# Mutating a nanobody against nitrogen fixation protein NifW

The target was nitrogen fixation protein NifW from Alteromonadales.

Target sequence, possibly a single domain of the protein: MSGLTIEQQLAEMKSVEELMLFFDISCESDFIKQHGSALIKRFSGNILIKKPIDWFDYRRCLKNAYCRIQRSLLPAGQRSACRGCTSCERR

Starting nanobody, numbered sequentially rather than by an antibody scheme: QVQLQESGGGLVQAGGSLKLSCTASGLPLIVLRMGWFRQIARKKREFVASIEVVDGSANYLDSVKGRFIISRDDAKNTLYLQMNSLKPEDTAVYYCAASVSPLSSRFGERYNYWGQGTQVTVSS

The predicted pose of the binder on its target:
Amino acid sequence: MSGLTIEQQLAEMKSVEELMLFFDISCESDFIKQHGSALIKRFSGNILIKKPIDWFDYRRCLKNAYCRIQRSLLPAGQRSACRGCTSCERR
Amino acid sequence: QVQLQESGGGLVQAGGSLKLSCTASGLPLIVLRMGWFRQIARKKREFVASIEVVDGSANYLDSVKGRFIISRDDAKNTLYLQMNSLKPEDTAVYYCAASVSPLSSRFGERYNYWGQGTQVTVSS
Repeated sequence: MSGLTIEQQLAEMKSVEELMLFFDISCESDFIKQHGSALIKRFSGNILIKKPIDWFDYRRCLKNAYCRIQRSLLPAGQRSACRGCTSCERR
Repeated sequence: QVQLQESGGGLVQAGGSLKLSCTASGLPLIVLRMGWFRQIARKKREFVASIEVVDGSANYLDSVKGRFIISRDDAKNTLYLQMNSLKPEDTAVYYCAASVSPLSSRFGERYNYWGQGTQVTVSS
């Protein structure tokens, strides 16, 4: 649909899976099942702070939220070497 | 399908109180702000109060500060407006609204979803 803003497209998202697919971020279904609510909360917070304007800005907000949660799931002592963060470094 | 339904309006004497409720269903995953607006007769719809979904931060029209309290119950998807010390000039149709925009704040055109309104009438 031409003419839809990114905000309008976000308003049509019904699931976390749809959101991750829209922004081209690979994500395991088990992660979404266990952490989807936390992901949405962090994403929303990033949007409020960063005030993204295009697909890339919004993607960065979502990717950063995803990586933050993945890092928090690592054992202490391994958080600086998060494997999920290798996928987070790609823009 | 997004639906916002206001309730709790009615007739009350000046100095009285009312509590408005807005039940939401079908909201998108990303709702950043919810708010209350009002339409006073023969005037443009005006901002009353808003609340940020993430942290509960509230913003109020100056003339209602200290009298009105916006709040939200996440579990029930319900927005509230406690209206105290009501004045005849508060008479209006009150609308619930929700926004996915970080720029919505007080700007009604930035709110994506609206209820049908509930009448509040404050008699002298």

All structures and effects on binding described here were computed, and none was measured.

## The CDR loops and the target helices

The first mutant combined Glu52→Pro in the nanobody's CDR2 with Val100→Ser and Leu103→Glu in CDR3. Predicted binding was greatly reduced. In the starting design, Glu52 had grazed target Leu48, Val100 had rested against target Glu7 and Ala11, and Leu103 had lain along target Lys51. The mutant could not be placed reliably on the target. Lost nonpolar contact or a proline-distorted CDR2 may have been responsible, but the effects could not be separated. The starting sequence remained the working design, the one on which further mutations were made and judged.

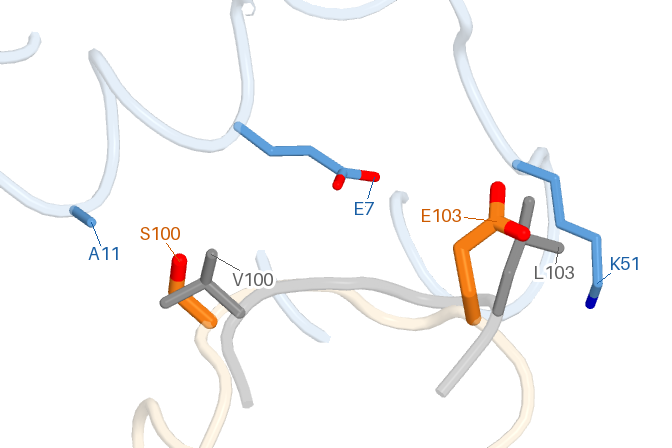
Val100→Ser and Leu103→Glu are laid onto the earlier design's pose near target Glu7, Ala11 and Lys51, with old side chains gray, new ones orange and target residues blue. Dashes in these pictures mark polar contacts in a single prediction; only those that persist from model to model count as bonds in the text.

Pro28→Tyr and Leu32→Asn in CDR1 were tried together with Val54→Thr in CDR2, and this mutant was far inferior by the score. Pro28 had touched target Ala11, while Leu32 had covered target Ser44, Ile47 and Leu48, sharing Ser44 and Leu48 with the nanobody's Val54. No dependable model of the new complex emerged. Each mutation brought a polar group into a contact formerly made by hydrocarbon, which can be costly if that group finds no hydrogen-bond partner.

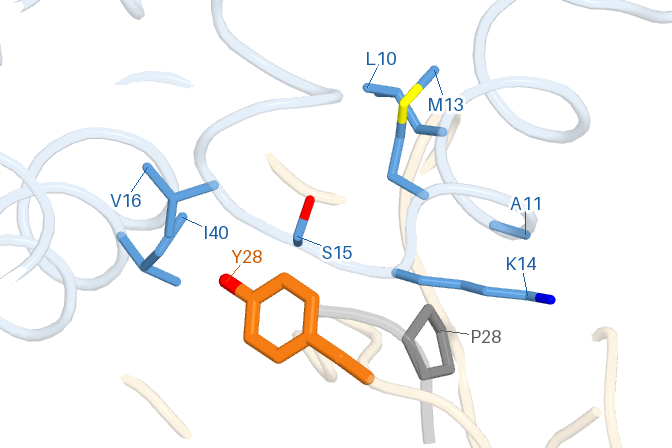
Pro28→Tyr is superimposed on the earlier design's pose, near target Leu10, Ala11, Met13 and Lys14.

The single CDR1 mutation Ile30→Tyr was expected to hurt binding severely. Isoleucine had made hydrophobic contact with target Ile40 and Phe43, whereas the tyrosine mutant had no well-defined binding mode. A long, rigid ring ending in a hydroxyl probably fitted poorly where a branched aliphatic chain had sat.

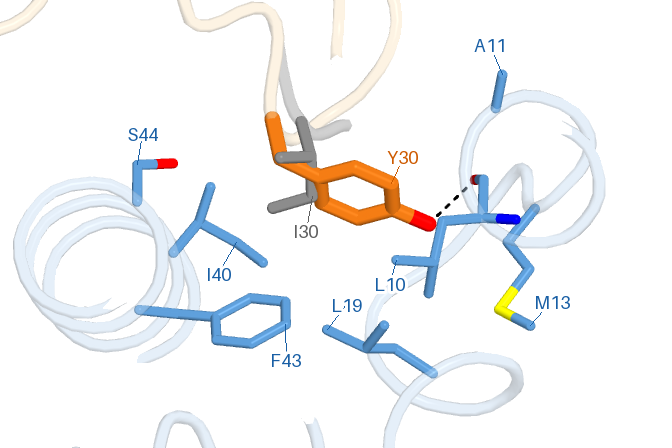
Ile30→Tyr is shown among target residues including Leu19, Ile40, Phe43 and Ser44.

At the neighboring position, Leu29→Trp was predicted to impair binding greatly. Leucine had nestled between the target's Lys14–Ser15 loop segment and its helical residues Val16 and Ile40. With tryptophan, the nanobody's placement became uncertain, suggesting that the indole was too bulky for this junction.

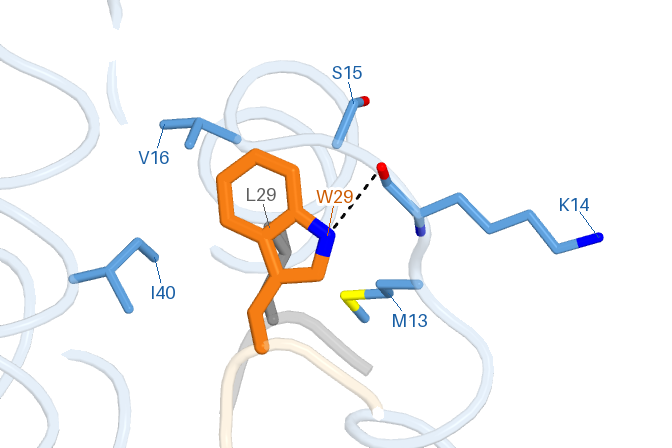
Leu29→Trp appears beside target Met13, Lys14, Ser15, Val16 and Ile40.

Another mutant joined Leu29→Val to Ser101→Asp and Phe107→Pro in CDR3. It was inferior by the score. In the working design, Leu29 had occupied the junction just described, Ser101 had hydrogen-bonded to target Glu7, and Phe107 had made no consistent contact with the target. The mutant gave no trustworthy complex. Aspartate might have repelled the glutamate, or proline might have reshaped CDR3, but no one mutation could be blamed.

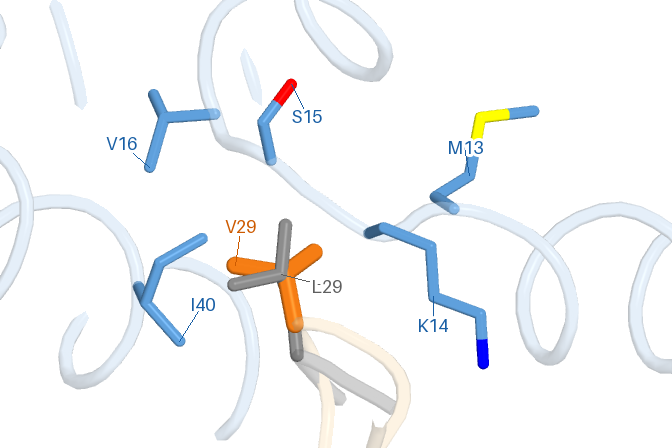
Leu29→Val is drawn with target Met13, Lys14, Ser15, Val16 and Ile40.

With Leu29→Tyr alone, predicted binding was sharply reduced. The leucine's contacts with target Lys14, Ser15, Val16 and Ile40 gave way to an unresolved interface. Tyrosine thus behaved like tryptophan, strengthening the inference that this site had little room for an aromatic ring.

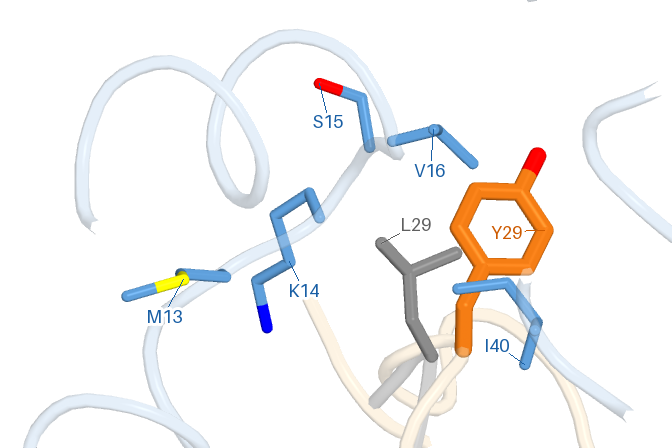
Leu29→Tyr is shown against target Met13 through Val16 and Ile40.

## CDR2 and target Leu48

Glu52→Phe was predicted to impair binding. The glutamate had only brushed target Leu48, and although a ring could in principle pack against leucine, no reliable arrangement was found for the mutant. So slight an original contact did little to explain the result.

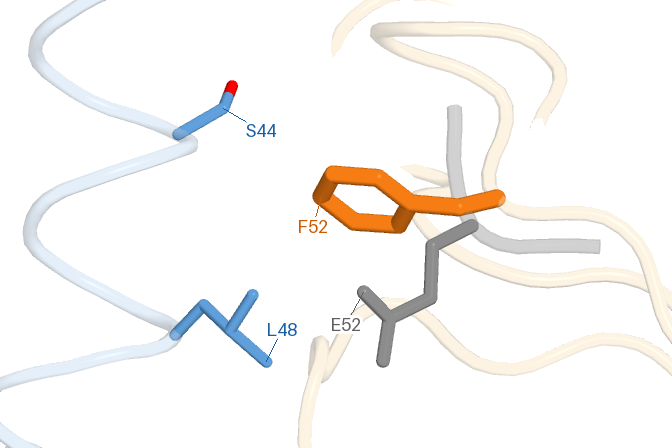
Glu52→Phe is shown near target Ser44 and Leu48.

Val54→Thr, now tested by itself, was inferior by the score. Valine had leaned on target Ser44 and Leu48, but the threonine's contacts could not be assigned with confidence. These side chains are similar in shape, with a hydroxyl in place of one methyl group, so the result pointed to a preference for nonpolar surface here.

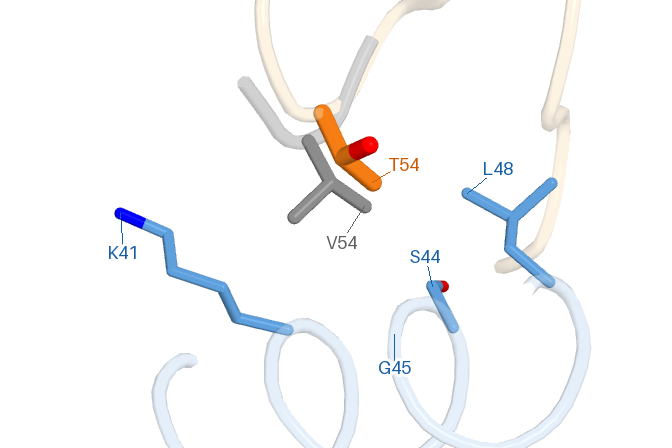
Val54→Thr appears with target Lys41, Ser44, Gly45 and Leu48.

## CDR3 between target Glu7 and Lys51

Pro102→Phe was expected to hurt binding. Proline had contacted target Ile47 and Lys51, and phenylalanine kept both while also reaching target Leu48 and Pro52. Elsewhere, however, the salt bridge between nanobody Arg110 and target Glu7 disappeared. Removing the proline's constraint or accommodating the ring may have shifted CDR3 at a cost greater than the added packing could repay.

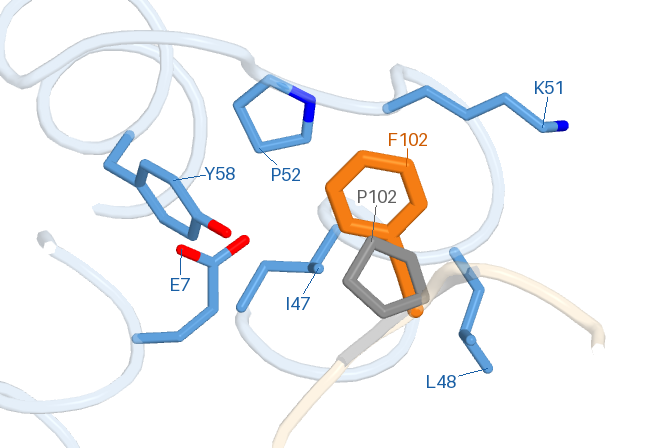
Pro102→Phe is drawn with target Glu7, Ile47, Leu48, Lys51, Pro52 and Tyr58.

Ser101→Arg reduced predicted binding. Serine had formed a hydrogen bond to target Glu7. Arginine offered a complementary charge, yet the model did not settle on a credible complex, perhaps because the long side chain lacked room so close to the target.

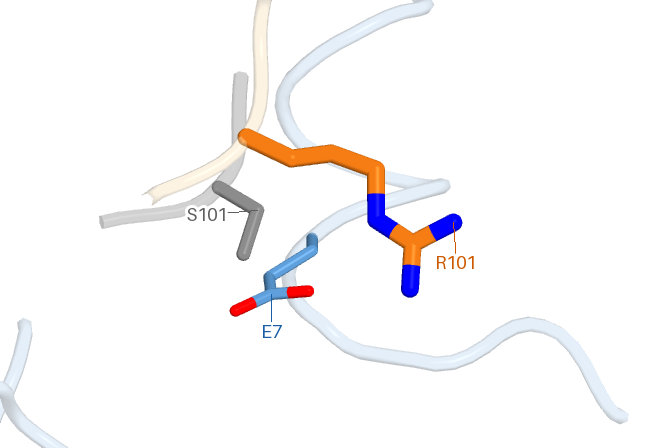
Ser101→Arg is shown beside target Glu7.

## The flanks of CDR1

The Pro28→Gln mutant was far inferior by the score. Proline had sat against target Ala11, and with glutamine the binding geometry was left undetermined. That modest contact did not readily account for so large a penalty, although a longer side chain may have been hard to accommodate.

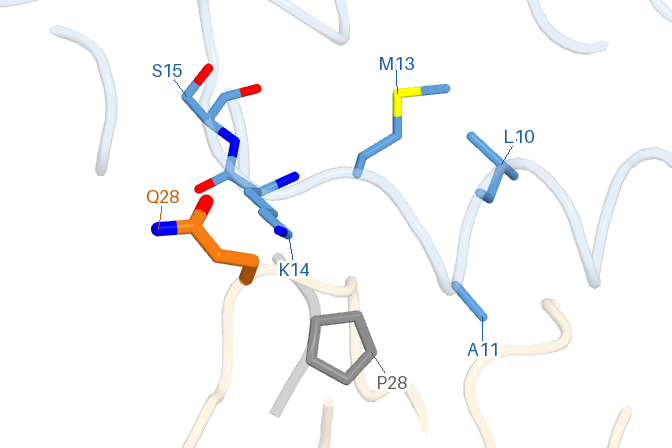
Pro28→Gln is overlaid on the earlier design's pose, with target Leu10, Ala11, Met13, Lys14 and Ser15.

Arg33→Tyr was predicted to improve binding greatly. Arginine had scarcely reached target Leu48, whereas tyrosine packed against it, and nanobody Val54 gained a contact with target Lys41. An aromatic face was plausibly a better partner for the leucine than a flexible, charged chain. This mutant became the working design.

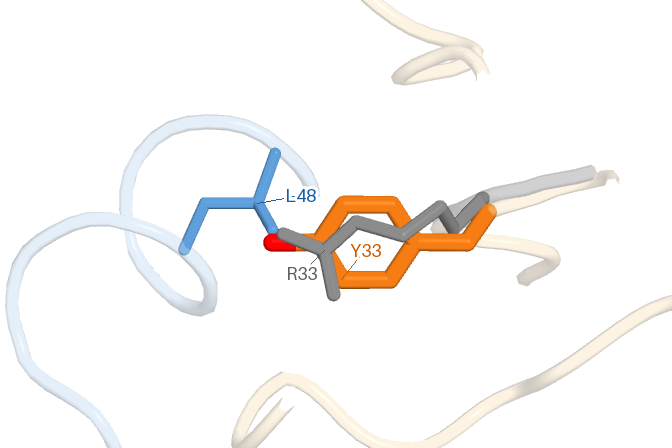
Arg33→Tyr is shown next to target Leu48.

## CDR3 beside target Glu7

In the design carrying Tyr33, Ser101→Asp left predicted binding essentially unchanged. The hydrogen bond to target Glu7 was lost, and aspartate found no lasting partner on the target. Nanobody Tyr113 also lost its hydrogen bond to the backbone of target Ala11, while nanobody Leu103 gained packing against target Lys51, a contact that was only marginal in the working design. These changes may have offset one another. The serine's hydrogen bond appeared dispensable in this setting, but the mutation was not retained.

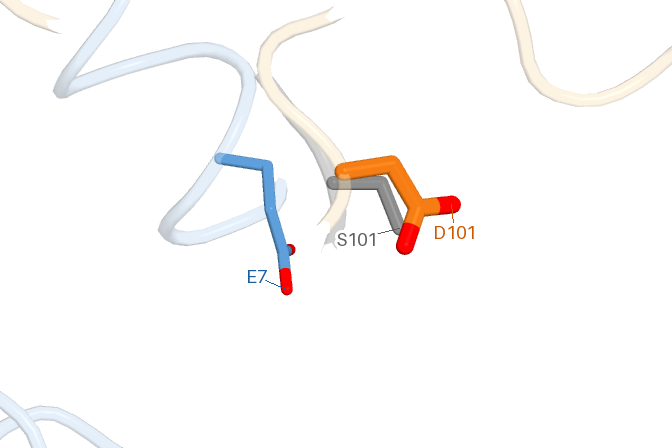
Ser101→Asp is drawn with target Glu7.

Ser101→His was expected to hurt. Histidine lay against target Glu7 without the serine's hydrogen bond, and nanobody Leu103 again gained contact with target Lys51. Since aspartate had given up the same bond without penalty, size was the likelier explanation, consistent with the earlier arginine result.

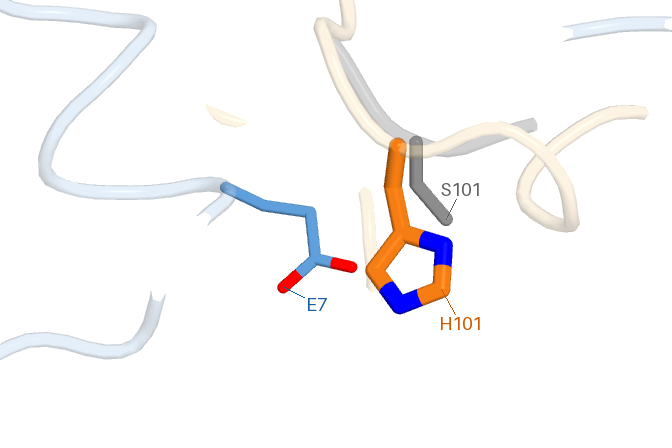
Ser101→His appears alongside target Glu7.

## CDR1 across the target helix and loop

Predicted binding was greatly reduced by Leu32→Pro. Leucine had spanned Ser44, Ile47 and Leu48 on one face of a target helix, but proline reached only Leu48. Target Lys51 gained a hydrogen bond from nanobody Tyr33 and packing from nanobody Leu103, which evidently did not compensate. The leucine's reach probably mattered, and proline may also have strained the CDR1 backbone.

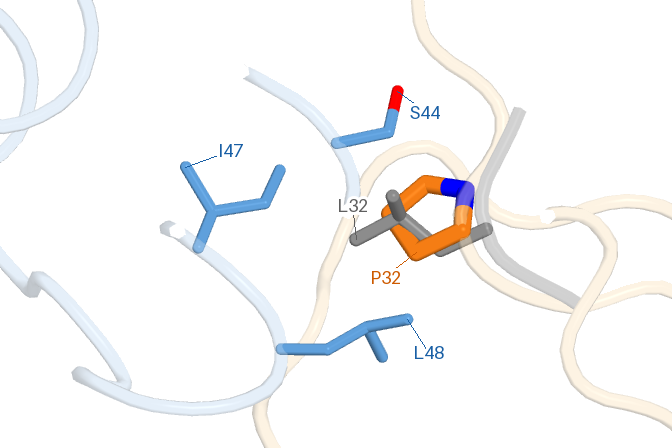
Leu32→Pro is shown with target Ser44, Ile47 and Leu48.

Gly26→Ser, Leu29→Trp and Tyr33→Leu together were predicted to impair binding severely. In the working design, the Gly26 backbone had hydrogen-bonded to target Lys14, and Tyr33 had covered target Leu48. Leu29 had made a backbone-to-backbone hydrogen bond with target Met13 while touching target Lys14, Ser15, Val16, Leu19 and Ile40. The mutant could not be positioned with any certainty. Tryptophan had already been damaging alone and was a reasonable suspect, but the other two effects remained unknown.

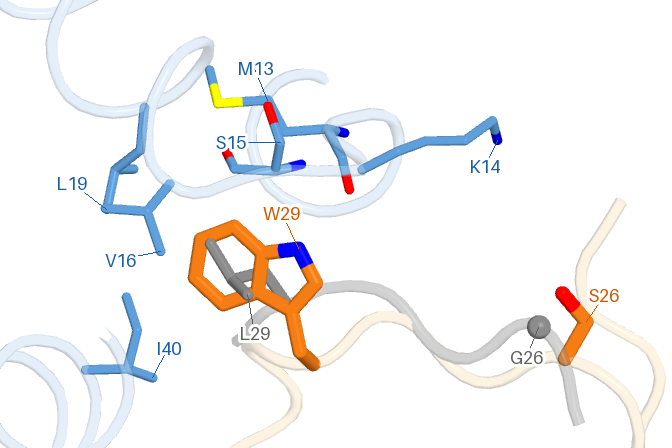
Leu29→Trp and Gly26→Ser are drawn with target Met13 through Val16, Leu19 and Ile40.

Leu29→Val on its own was superior by the score. Valine preserved the backbone hydrogen bond with target Met13 and packed against target Met13, Ser15 and Ile40, giving up the leucine's contacts with target Lys14, Val16 and Leu19. Nanobody Pro102 also gained contact with target Lys51. The shorter side chain may have let the whole nanobody seat more comfortably. The earlier triple mutant containing this valine had differed both in its other mutations and in lacking Tyr33, so it had been a poor guide to the single change. Val29 joined Tyr33 in the working design.

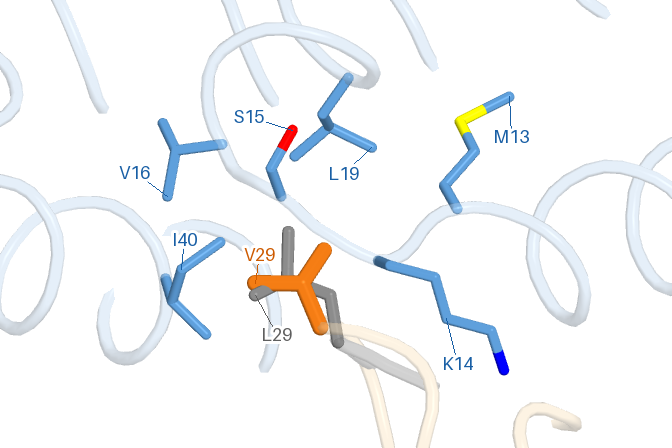
Leu29→Val appears among target Met13, Lys14, Ser15, Val16, Leu19 and Ile40.

## Around target Glu7, Ala11 and Lys51

Glu52→Thr in CDR2 was combined with Leu103→Arg and Tyr113→Phe in CDR3, and predicted binding was improved. Leu103 had only skimmed target Glu7 and Lys51. Arginine formed a salt bridge with that glutamate, packed along the lysine, and hydrogen-bonded to the backbone of target Lys51 and Pro52, making use of both its long stem and its charged tip.

The other two positions lost contact. Thr52 merely grazed target Leu48, against which Glu52 had packed in the working design, and nanobody Val54 lost its contact with the same leucine. Phe113 stayed against target Ala11 but lacked the tyrosine's hydrogen bond to its backbone. The new arginine network offered a plausible explanation, although none of these mutations was tested alone. All three were carried forward.

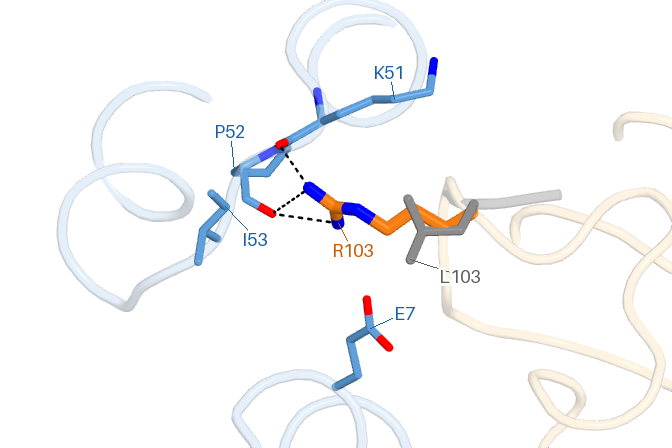
Leu103→Arg is shown with target Glu7, Lys51, Pro52 and Ile53.

With Pro28→Thr in CDR1, predicted binding was about the same. Threonine kept the proline's contact with target Ala11 and added target Glu12, Met13 and Lys14. Nanobody Val29 gained packing against target Met13 and Val16, while nanobody Ile30 lost touch with target Leu19. Proline was therefore apparently not essential in this setting, but broader contact brought no clear benefit, and the working design kept Pro28.

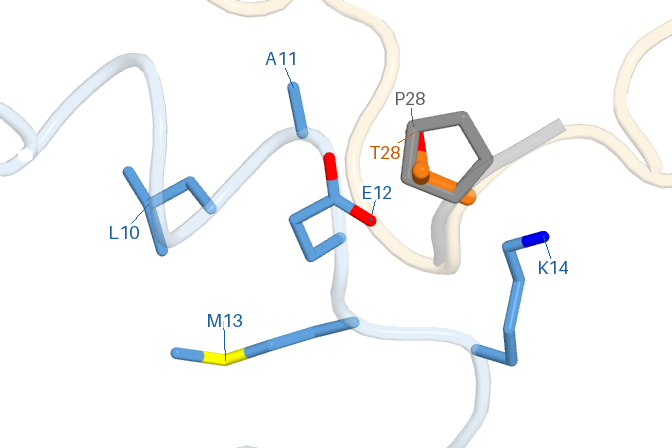
Pro28→Thr is drawn beside target Leu10, Ala11, Glu12, Met13 and Lys14.

## The interface as a whole

The best design carried Leu29→Val, Arg33→Tyr, Glu52→Thr, Leu103→Arg and Tyr113→Phe. It was far superior to the starting nanobody by the score, and its interface was predicted with confidence.

Final sequence: QVQLQESGGGLVQAGGSLKLSCTASGLPVIVLYMGWFRQIARKKREFVASITVVDGSANYLDSVKGRFIISRDDAKNTLYLQMNSLKPEDTAVYYCAASVSPRSSRFGERYNFWGQGTQVTVSS

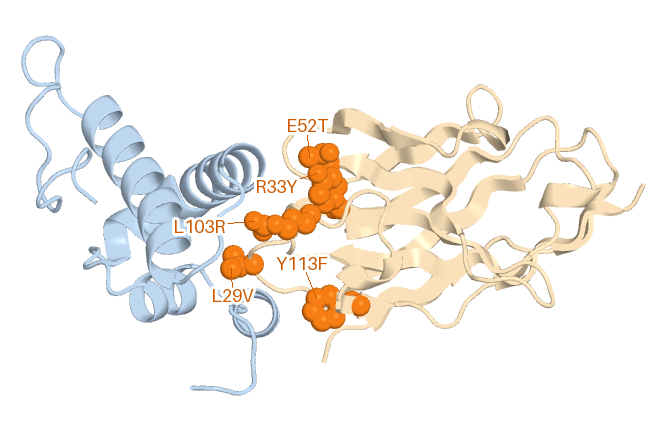
The whole final complex is shown with the target pale blue, the nanobody pale orange and the side chains that differ from the start as orange spheres.

The predictions favored a binder that met the target's helices with nonpolar side chains of closely matched size. In CDR1, this meant a compact Val29 against target Ser15 and Ile40, Ile30 against target Leu19, Ile40 and Phe43, Leu32 across target Ser44, Ile47 and Leu48, and an aromatic Tyr33 on target Leu48. The backbones of nanobody Gly26 and Val29 added hydrogen bonds to target Lys14 and Met13, respectively. In CDR2, nonpolar Val54 was preferred to threonine and lay against target Lys41 and Ser44.

In CDR3, the predictions favored a small residue at position 101 beside target Glu7 and proline at 102 against target Ile47, Leu48 and Lys51. Arg103, adopted as part of a combination, linked target Glu7 to the loop at Lys51 and Pro52, while nanobody Val100, Asn112 and Phe113 gathered around target Ala11.

The binder changes to avoid, by the same predictions, were aromatic rings at positions 29, 30, 52 and 102, large residues at 101, glutamine at 28 and proline at 32. Additional contacts alone were no assurance of better predicted binding.